# Mutations at a nanobody interface with a Uup C-terminal domain-containing protein

Target sequence: MADKSSDSYDKVRLYRELVLKYEEIDAEIDALIMAVSGAPDKLSSTERDRYRELARRRDELQNEMRWLEQQLMGEDDPDKTE

Starting nanobody (VHH) sequence: QVQLVESGGGSVQAGGSLRLSCAASGYTFLILRMGWFRQAPGKEREGVAALATGSGRTYYADSVKGRFTVSLDNAKNTVYLQMNSLKPEDTALYYCAAQVLSGYGYLRPDGYDYWGQGTQVTVSA

The two are predicted to dock like this:
Amino acid sequence: MADKSSDSYDKVRLYRELVLKYEEIDAEIDALIMAVSGAPDKLSSTERDRYRELARRRDELQNEMRWLEQQLMGEDDPDKTE
Amino acid sequence: QVQLVESGGGSVQAGGSLRLSCAASGYTFLILRMGWFRQAPGKEREGVAALATGSGRTYYADSVKGRFTVSLDNAKNTVYLQMNSLKPEDTALYYCAAQVLSGYGYLRPDGYDYWGQGTQVTVSA
Repeated sequence: MADKSSDSYDKVRLYRELVLKYEEIDAEIDALIMAVSGAPDKLSSTERDRYRELARRRDELQNEMRWLEQQLMGEDDPDKTE
Repeated sequence: QVQLVESGGGSVQAGGSLRLSCAASGYTFLILRMGWFRQAPGKEREGVAALATGSGRTYYADSVKGRFTVSLDNAKNTVYLQMNSLKPEDTALYYCAAQVLSGYGYLRPDGYDYWGQGTQVTVSA
């Protein structure tokens, strides 16, 4: 059996830490897009690879955040009751 | 699982100021962004200002930059919209909105999951 319920408070704390990391990656993506949209002919394979890496890391954070959300919300099961 | 309650709307003459408040309750830890939107008669709902709840970063529509300020009081789970130098074209029903996990932009209504009932702002010439 998995450990109980001190997990819920730890999961909320982890969720908020992930929000900060998500926002940091979003800011890096925004900075890269700014450079690309200002000079389309400056798009390099290196810049494209960096964008893909940042997007992948953001997707990984989103997946972990969704998992935590499901754990925290699914414990109440509010959508299934109705 | 998030409730939003706006307050602070009203009538003011052009050049005046108002401060809107939006109190969030429920599972507030899920909120990634808080936003203010407005809808005038005959127009689509448009984004006005938004705030990332982690970093506090803010975003503004071009039409309100320099006049409106969004801020967050974490202790009260309340976001504010300070509206200065109001113009008649700012007249609208103003909504508070909260975005949980989403891939959409900060000022797009279709990216927000929870909405308040709205508070009317009327700016007379």

The target is an ABC transporter Uup C-terminal domain-containing protein from Anaerolineae, and the sequence shown may be one domain of it. Both chains are numbered sequentially, without an antibody numbering scheme.

The site spans two helical stretches of the target, V12 to D30 and Q62 to D77. It combines a largely nonpolar surface, including V12, Y15, V19, M65, L72 and M73, with charged residues such as R16, E23, D26 and E69. The binder's CDR1 reaches both stretches, CDR2 meets target R16 and E23, and CDR3 lies against target Y22, Q62, M65 and R66.

All structures and binding effects here are computed estimates that experiments would have to confirm. Each step makes one mutation in the best design so far and is compared with that design.

## CDR1 and CDR2 along the N-terminal helix

Step 1 makes F29L in CDR1. Binder F29 rests against target V12, Y15 and L72, and forms a backbone hydrogen bond with target R16. The variant underperforms the starting design in silico, so F29 stays. No reliable pose emerges for it, but the smaller leucine plausibly covers this nonpolar patch less fully than a flat aromatic ring.

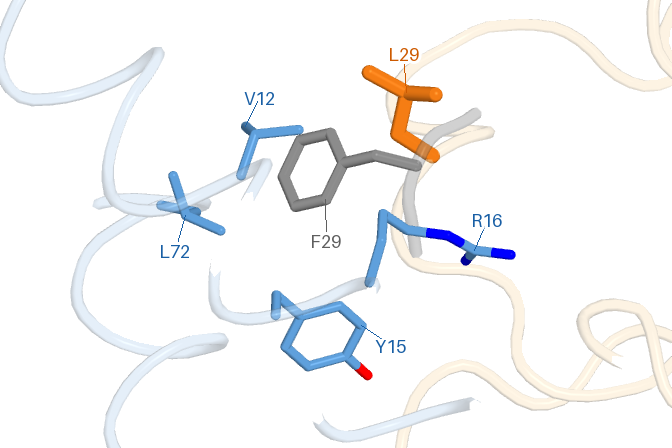
F29L beside target V12, Y15, R16 and L72, with the old side chain in gray, the new one in orange and target residues in blue. Each close-up shows one of several predicted models, with close polar atoms joined by dashes; the description keeps to bonds found in a majority of the models.

Step 2 introduces A52N in CDR2, where the alanine touches target E23. The mutation comes out behind in the prediction and is dropped. The complex cannot be modelled with confidence; one possibility is that the space beside the glutamate suits a methyl group and is too tight for an amide.

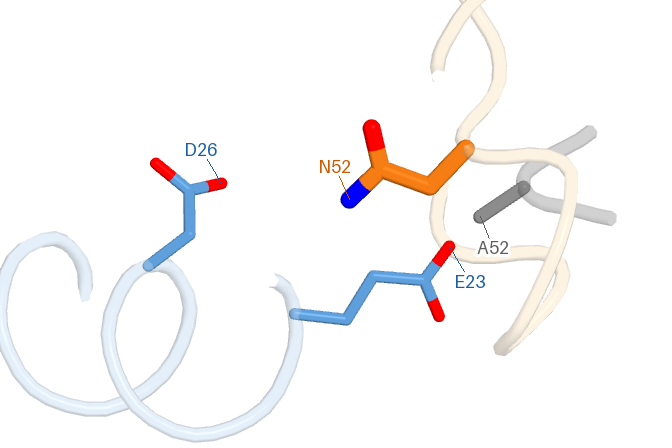
A52N with target E23 and D26.

Step 3, T53L, replaces the neighboring CDR2 threonine, which hydrogen bonds to target R16. This variant underperforms in silico, and its placement on the target is uncertain. Leucine has no hydroxyl, so the likely cost is the exchange of a polar partner for nonpolar bulk next to the arginine.

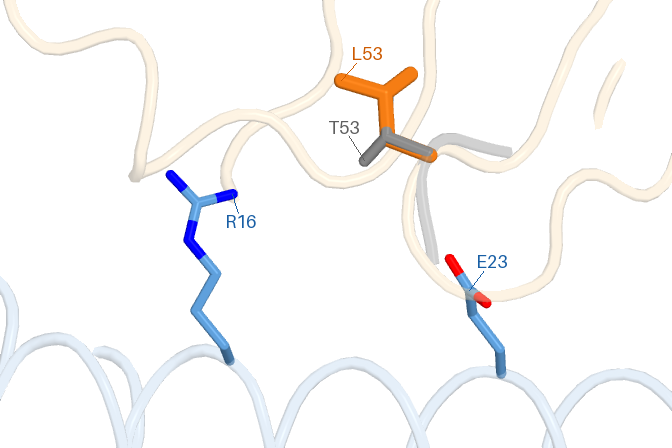
T53L with target R16 and E23.

## CDR1 at the nonpolar patch and its rim

Step 4 makes Y27F. Binder Y27 lies against target M73 and hydrogen bonds to target D76. In the prediction, phenylalanine comes out behind tyrosine. The mutation removes only the hydroxyl, but without a dependable pose the result cannot be assigned to a particular contact.

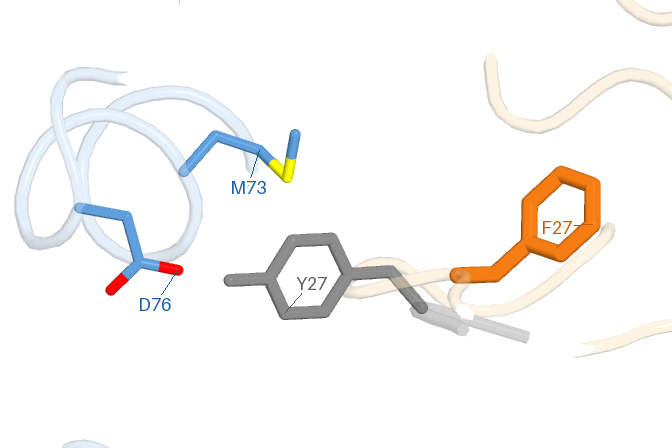
Y27F with target M73 and D76, the variant superimposed on the earlier design's pose.

Step 5 replaces the same tyrosine, the partner of target M73 and D76, through Y27M. The variant comes out about level with the starting design in silico, and Y27 is retained. Methionine keeps the contact with target M73 and has no bond to D76. That bond therefore seems dispensable, and its loss alone is unlikely to explain Y27F.

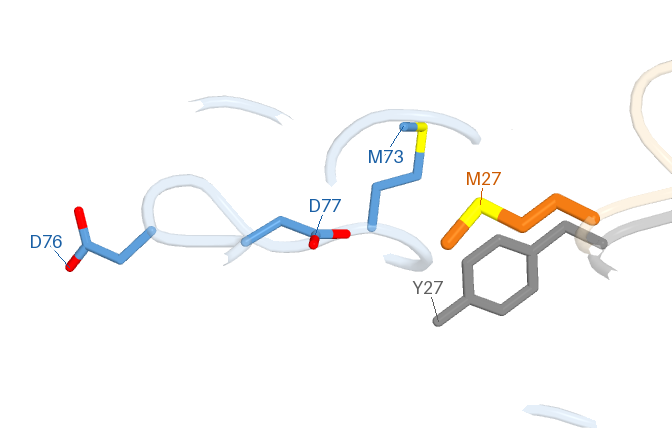
Y27M with target M73, D76 and D77.

Step 6, F29D, exchanges the ring that contacts target V12, Y15 and L72 for aspartate. The mutant underperforms in silico and yields no trustworthy pose. A short, charged side chain probably gives up nonpolar contact while being costly to remove from water.

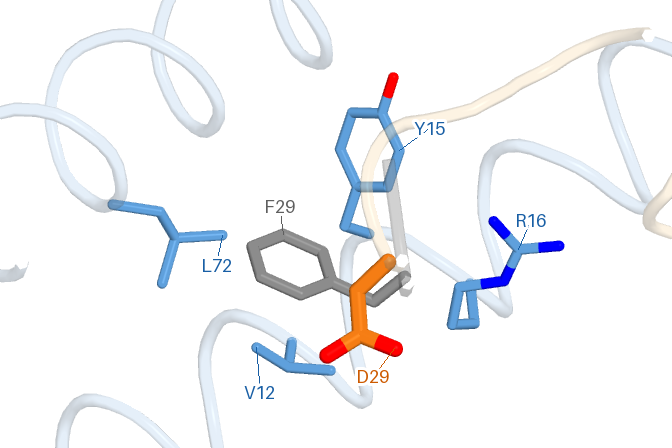
F29D with target V12, Y15, R16 and L72.

## The CDR2 turn and CDR3

Step 7 makes G54F in CDR2, where the glycine backbone hydrogen bonds to target E23. The prediction puts this variant behind, with no well-defined binding geometry. Glycine can adopt backbone angles that other residues disfavor, so adding a side chain may distort the turn that faces the glutamate.

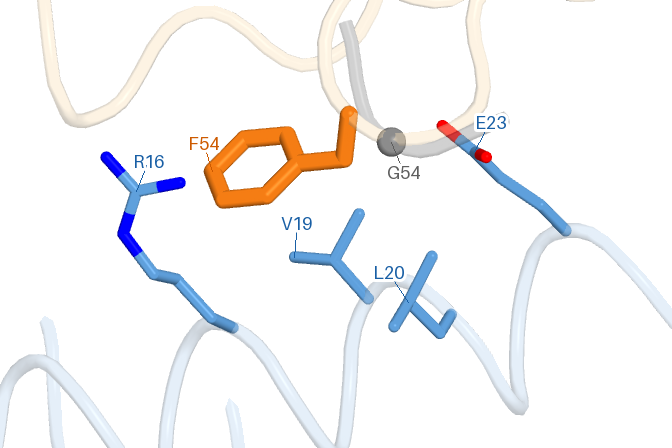
G54F with target R16, V19, L20 and E23.

Step 8 introduces L101F in CDR3. The leucine nestles among target Q62, M65 and R66. Phenylalanine underperforms it in silico, leaving the starting sequence as the best design so far. The new contacts are uncertain, although a larger, rigid ring may fit less easily between these side chains.

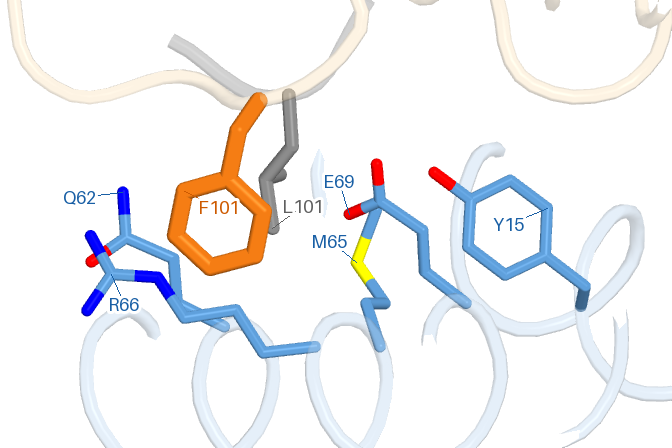
L101F with target Y15, Q62, M65, R66 and E69.

## Around target E69 and R16

Step 9 makes L30R in CDR1, where the leucine contacts target Y15, E69 and M73. The variant comes out far ahead in the prediction and becomes the best design so far, so L30R is carried forward. Binder R30 forms a salt bridge with target E69 while still touching M73. Arginine probably suits this mixed surface because its aliphatic stem preserves nonpolar contact and its charged tip pairs with the glutamate. Elsewhere, binder T53 gains a backbone hydrogen bond to target R16, and binder Y27 loses its bond to target D76, again suggesting that the latter is optional.

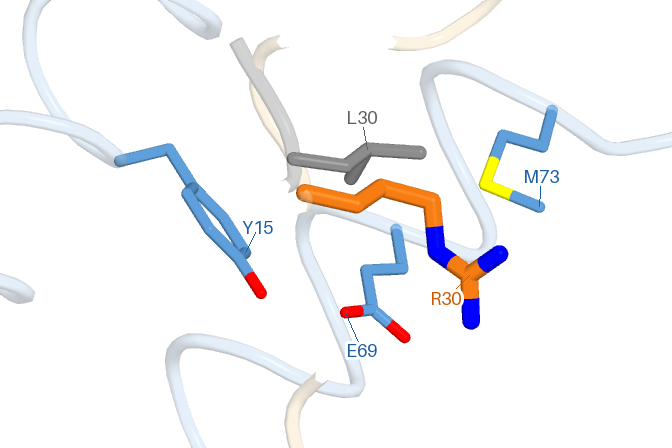
L30R with target Y15, E69 and M73.

Step 10 adds G54D to the L30R design, replacing the glycine whose backbone bonds to target E23. The combination underperforms L30R alone in silico, and G54 is kept. Binder D54 makes a salt bridge with target R16 and touches V19 and L20, but its bond to E23 is gone, as is the backbone bond between binder T53 and target R16. Together with G54F, this suggests that the turn's hydrogen bonds depend on glycine and can outweigh a new charge pair.

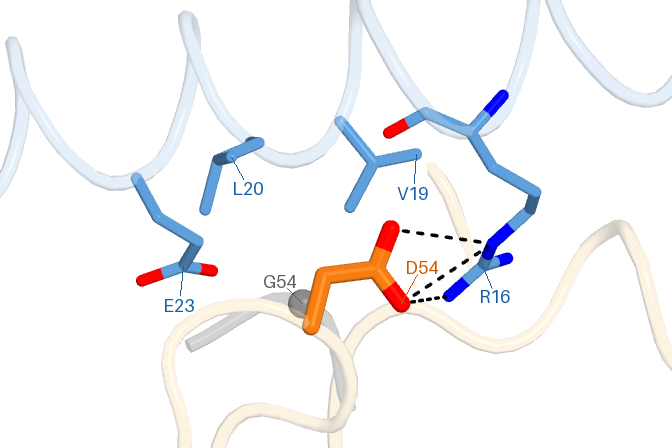
G54D with target R16, V19, L20 and E23.

## Positions 29 and 102 in CDR1 and CDR3

Step 11 makes F29P. In the L30R design, the phenylalanine contacts target V12, Y15, L72 and M73, with its backbone bonded to R16. Proline comes out far behind in the prediction. It only grazes target Y15, E69 and M73, and the nanobody shifts: binder Y27 and R30 leave target M73, and binder I31 loses its backbone bond to target R16. Binder Q99 and S102 gain hydrogen bonds to target Y22 and Q62, respectively, while binder R33 approaches the like-charged target R58. Removing the aromatic ring and constraining the backbone probably unseats CDR1.

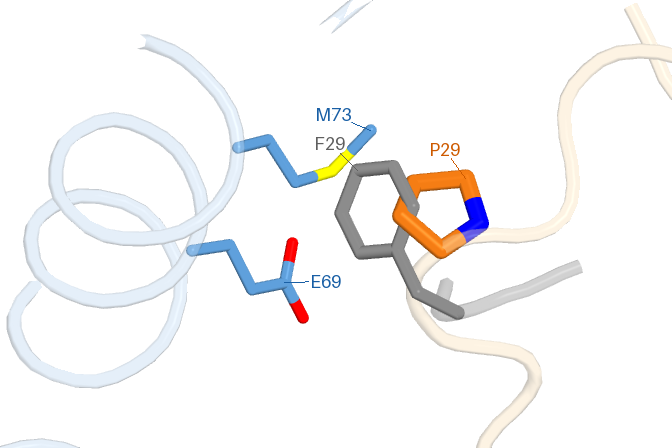
F29P with target E69 and M73, the old binder superimposed on the new pose.

Step 12 introduces S102T in CDR3. The serine has a backbone hydrogen bond to target Y22 in the starting design, but no persistent target contact in the L30R design. The mutation outperforms L30R alone in silico, making L30R/S102T the best design so far. Threonine has no persistent target contact either, so its contacts do not explain the gain. Its branched side chain might help hold CDR3 in a suitable shape.

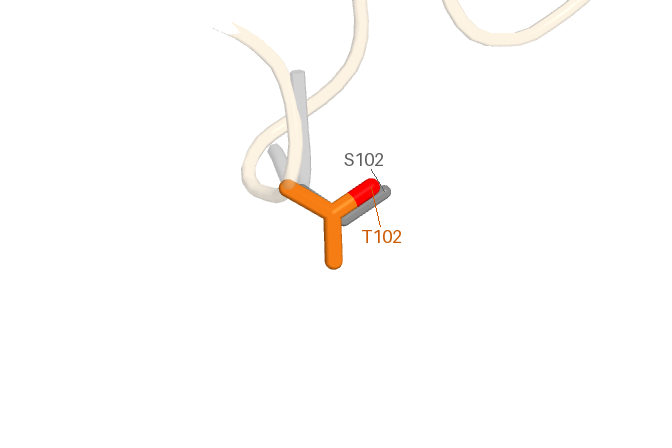
S102T, with no target residue near enough to be drawn.

## The CDR1 aromatics and CDR2 position 52

Step 13 makes F29Y in L30R/S102T, where the phenylalanine touches target V12, Y15, E69, L72 and M73. Tyrosine comes out behind in the prediction and is not adopted. It retains contact with target V12, Y15 and L72 and the backbone bond to R16, but no longer touches E69 or M73. Binder L101 also loses contact with target Y22. Accommodating the hydroxyl may change how the ring sits, with effects that reach CDR3.

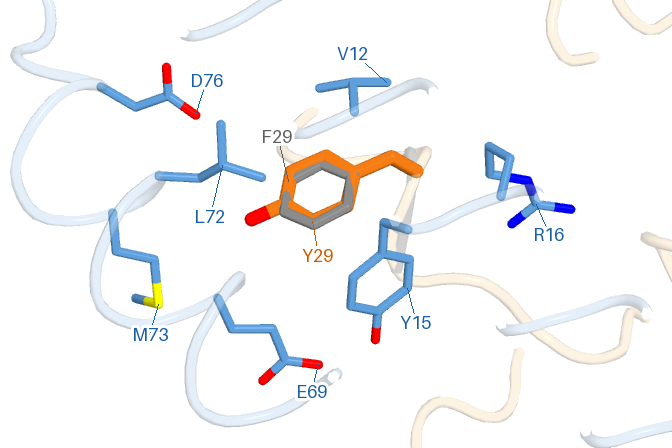
F29Y with target V12, Y15, R16, E69, L72, M73 and D76.

Step 14, Y27W, changes a tyrosine that now contacts only target M73. The variant underperforms by a wide margin in silico. Tryptophan reaches target L72 as well as M73, yet binder L101 loses contact with target Y22 and Q62. The bulky indole may gain local contact at the expense of CDR3's fit.

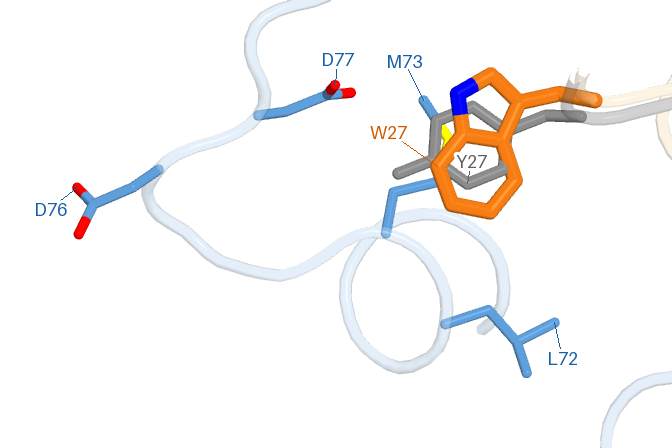
Y27W with target L72, M73, D76 and D77.

Step 15 makes A52F, replacing the alanine that sits against target E23. The prediction places it far behind the best design so far. Phenylalanine still touches E23, but the salt bridge between binder R33 and target D26 disappears. The ring may crowd that pair, and limited room would also account for A52N.

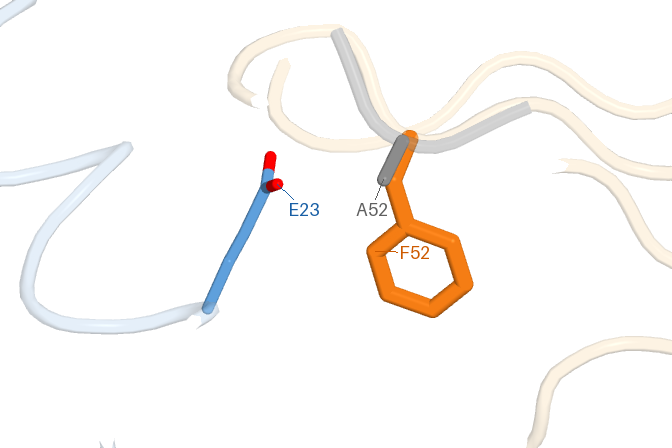
A52F with target E23.

Step 16 introduces F29M at the residue that contacts target V12, Y15, E69, L72 and M73 and bonds through its backbone to R16. Methionine greatly underperforms phenylalanine in silico and is not kept. It touches only target Y15, and the binder moves. Binder I31 and T53 lose hydrogen bonds to target R16, while binder R30 leaves target M73 and nears the positively charged target R66. Added contacts from binder L32 to target Y22 and M65 do not compensate. As with F29L, hydrophobicity alone seems insufficient without the ring's shape.

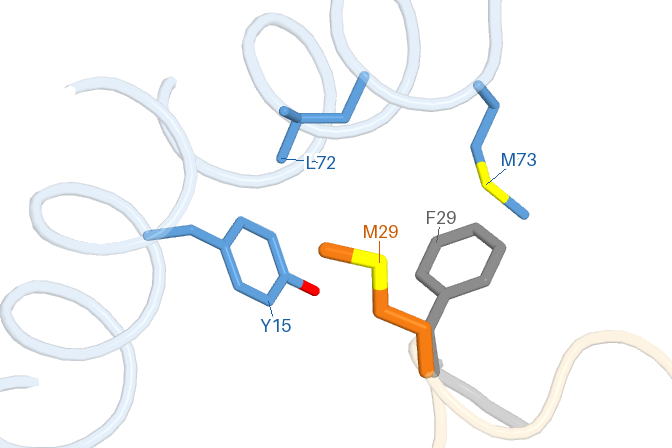
F29M with target Y15, L72 and M73, the old binder superimposed on the new pose.

## The whole interface

The best design overall is L30R/S102T, which comes out far ahead of the starting nanobody in the prediction and has a confidently modelled interface.

Final sequence: QVQLVESGGGSVQAGGSLRLSCAASGYTFRILRMGWFRQAPGKEREGVAALATGSGRTYYADSVKGRFTVSLDNAKNTVYLQMNSLKPEDTALYYCAAQVLTGYGYLRPDGYDYWGQGTQVTVSA

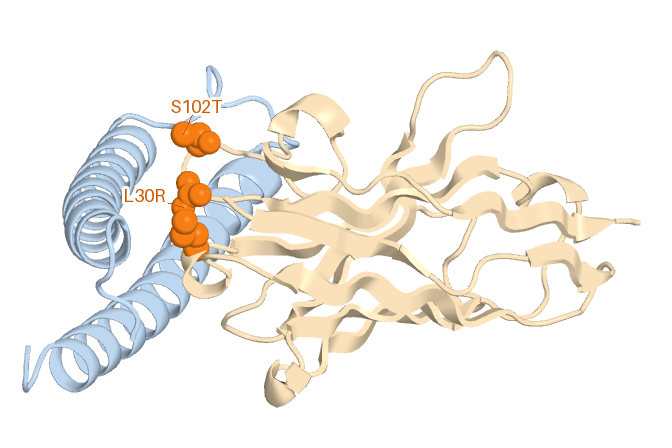
The final complex, with the target in pale blue, the binder in pale orange and the side chains that differ from the start as orange spheres.

The predictions favor a CDR1 with phenylalanine at position 29, covering the target's nonpolar patch, and arginine at position 30, pairing with target E69 while touching M73. Leucine, aspartate, proline, tyrosine and methionine all fall short at position 29. Binder position 27 accepts tyrosine or, in the starting background, methionine against target M73, whereas phenylalanine and especially tryptophan are disfavored.

In CDR2, the predictions favor small residues: alanine at 52, threonine at 53 for its bond to target R16, and glycine at 54 for its backbone bond to target E23. In CDR3, they prefer leucine to phenylalanine at 101, against target Y22, Q62, M65 and R66, and threonine to serine at 102. Binder I31, L32, R33, S55 and Y106 also contact target R16, V19, D26, E23 and D30, respectively, although no step varies them.

The changes to avoid, according to the predictions, are added bulk in CDR2 and new local contacts that cost existing ones elsewhere, particularly the hydrogen bonds to target R16 and E23, the salt bridge to target D26 and the fit of binder L101.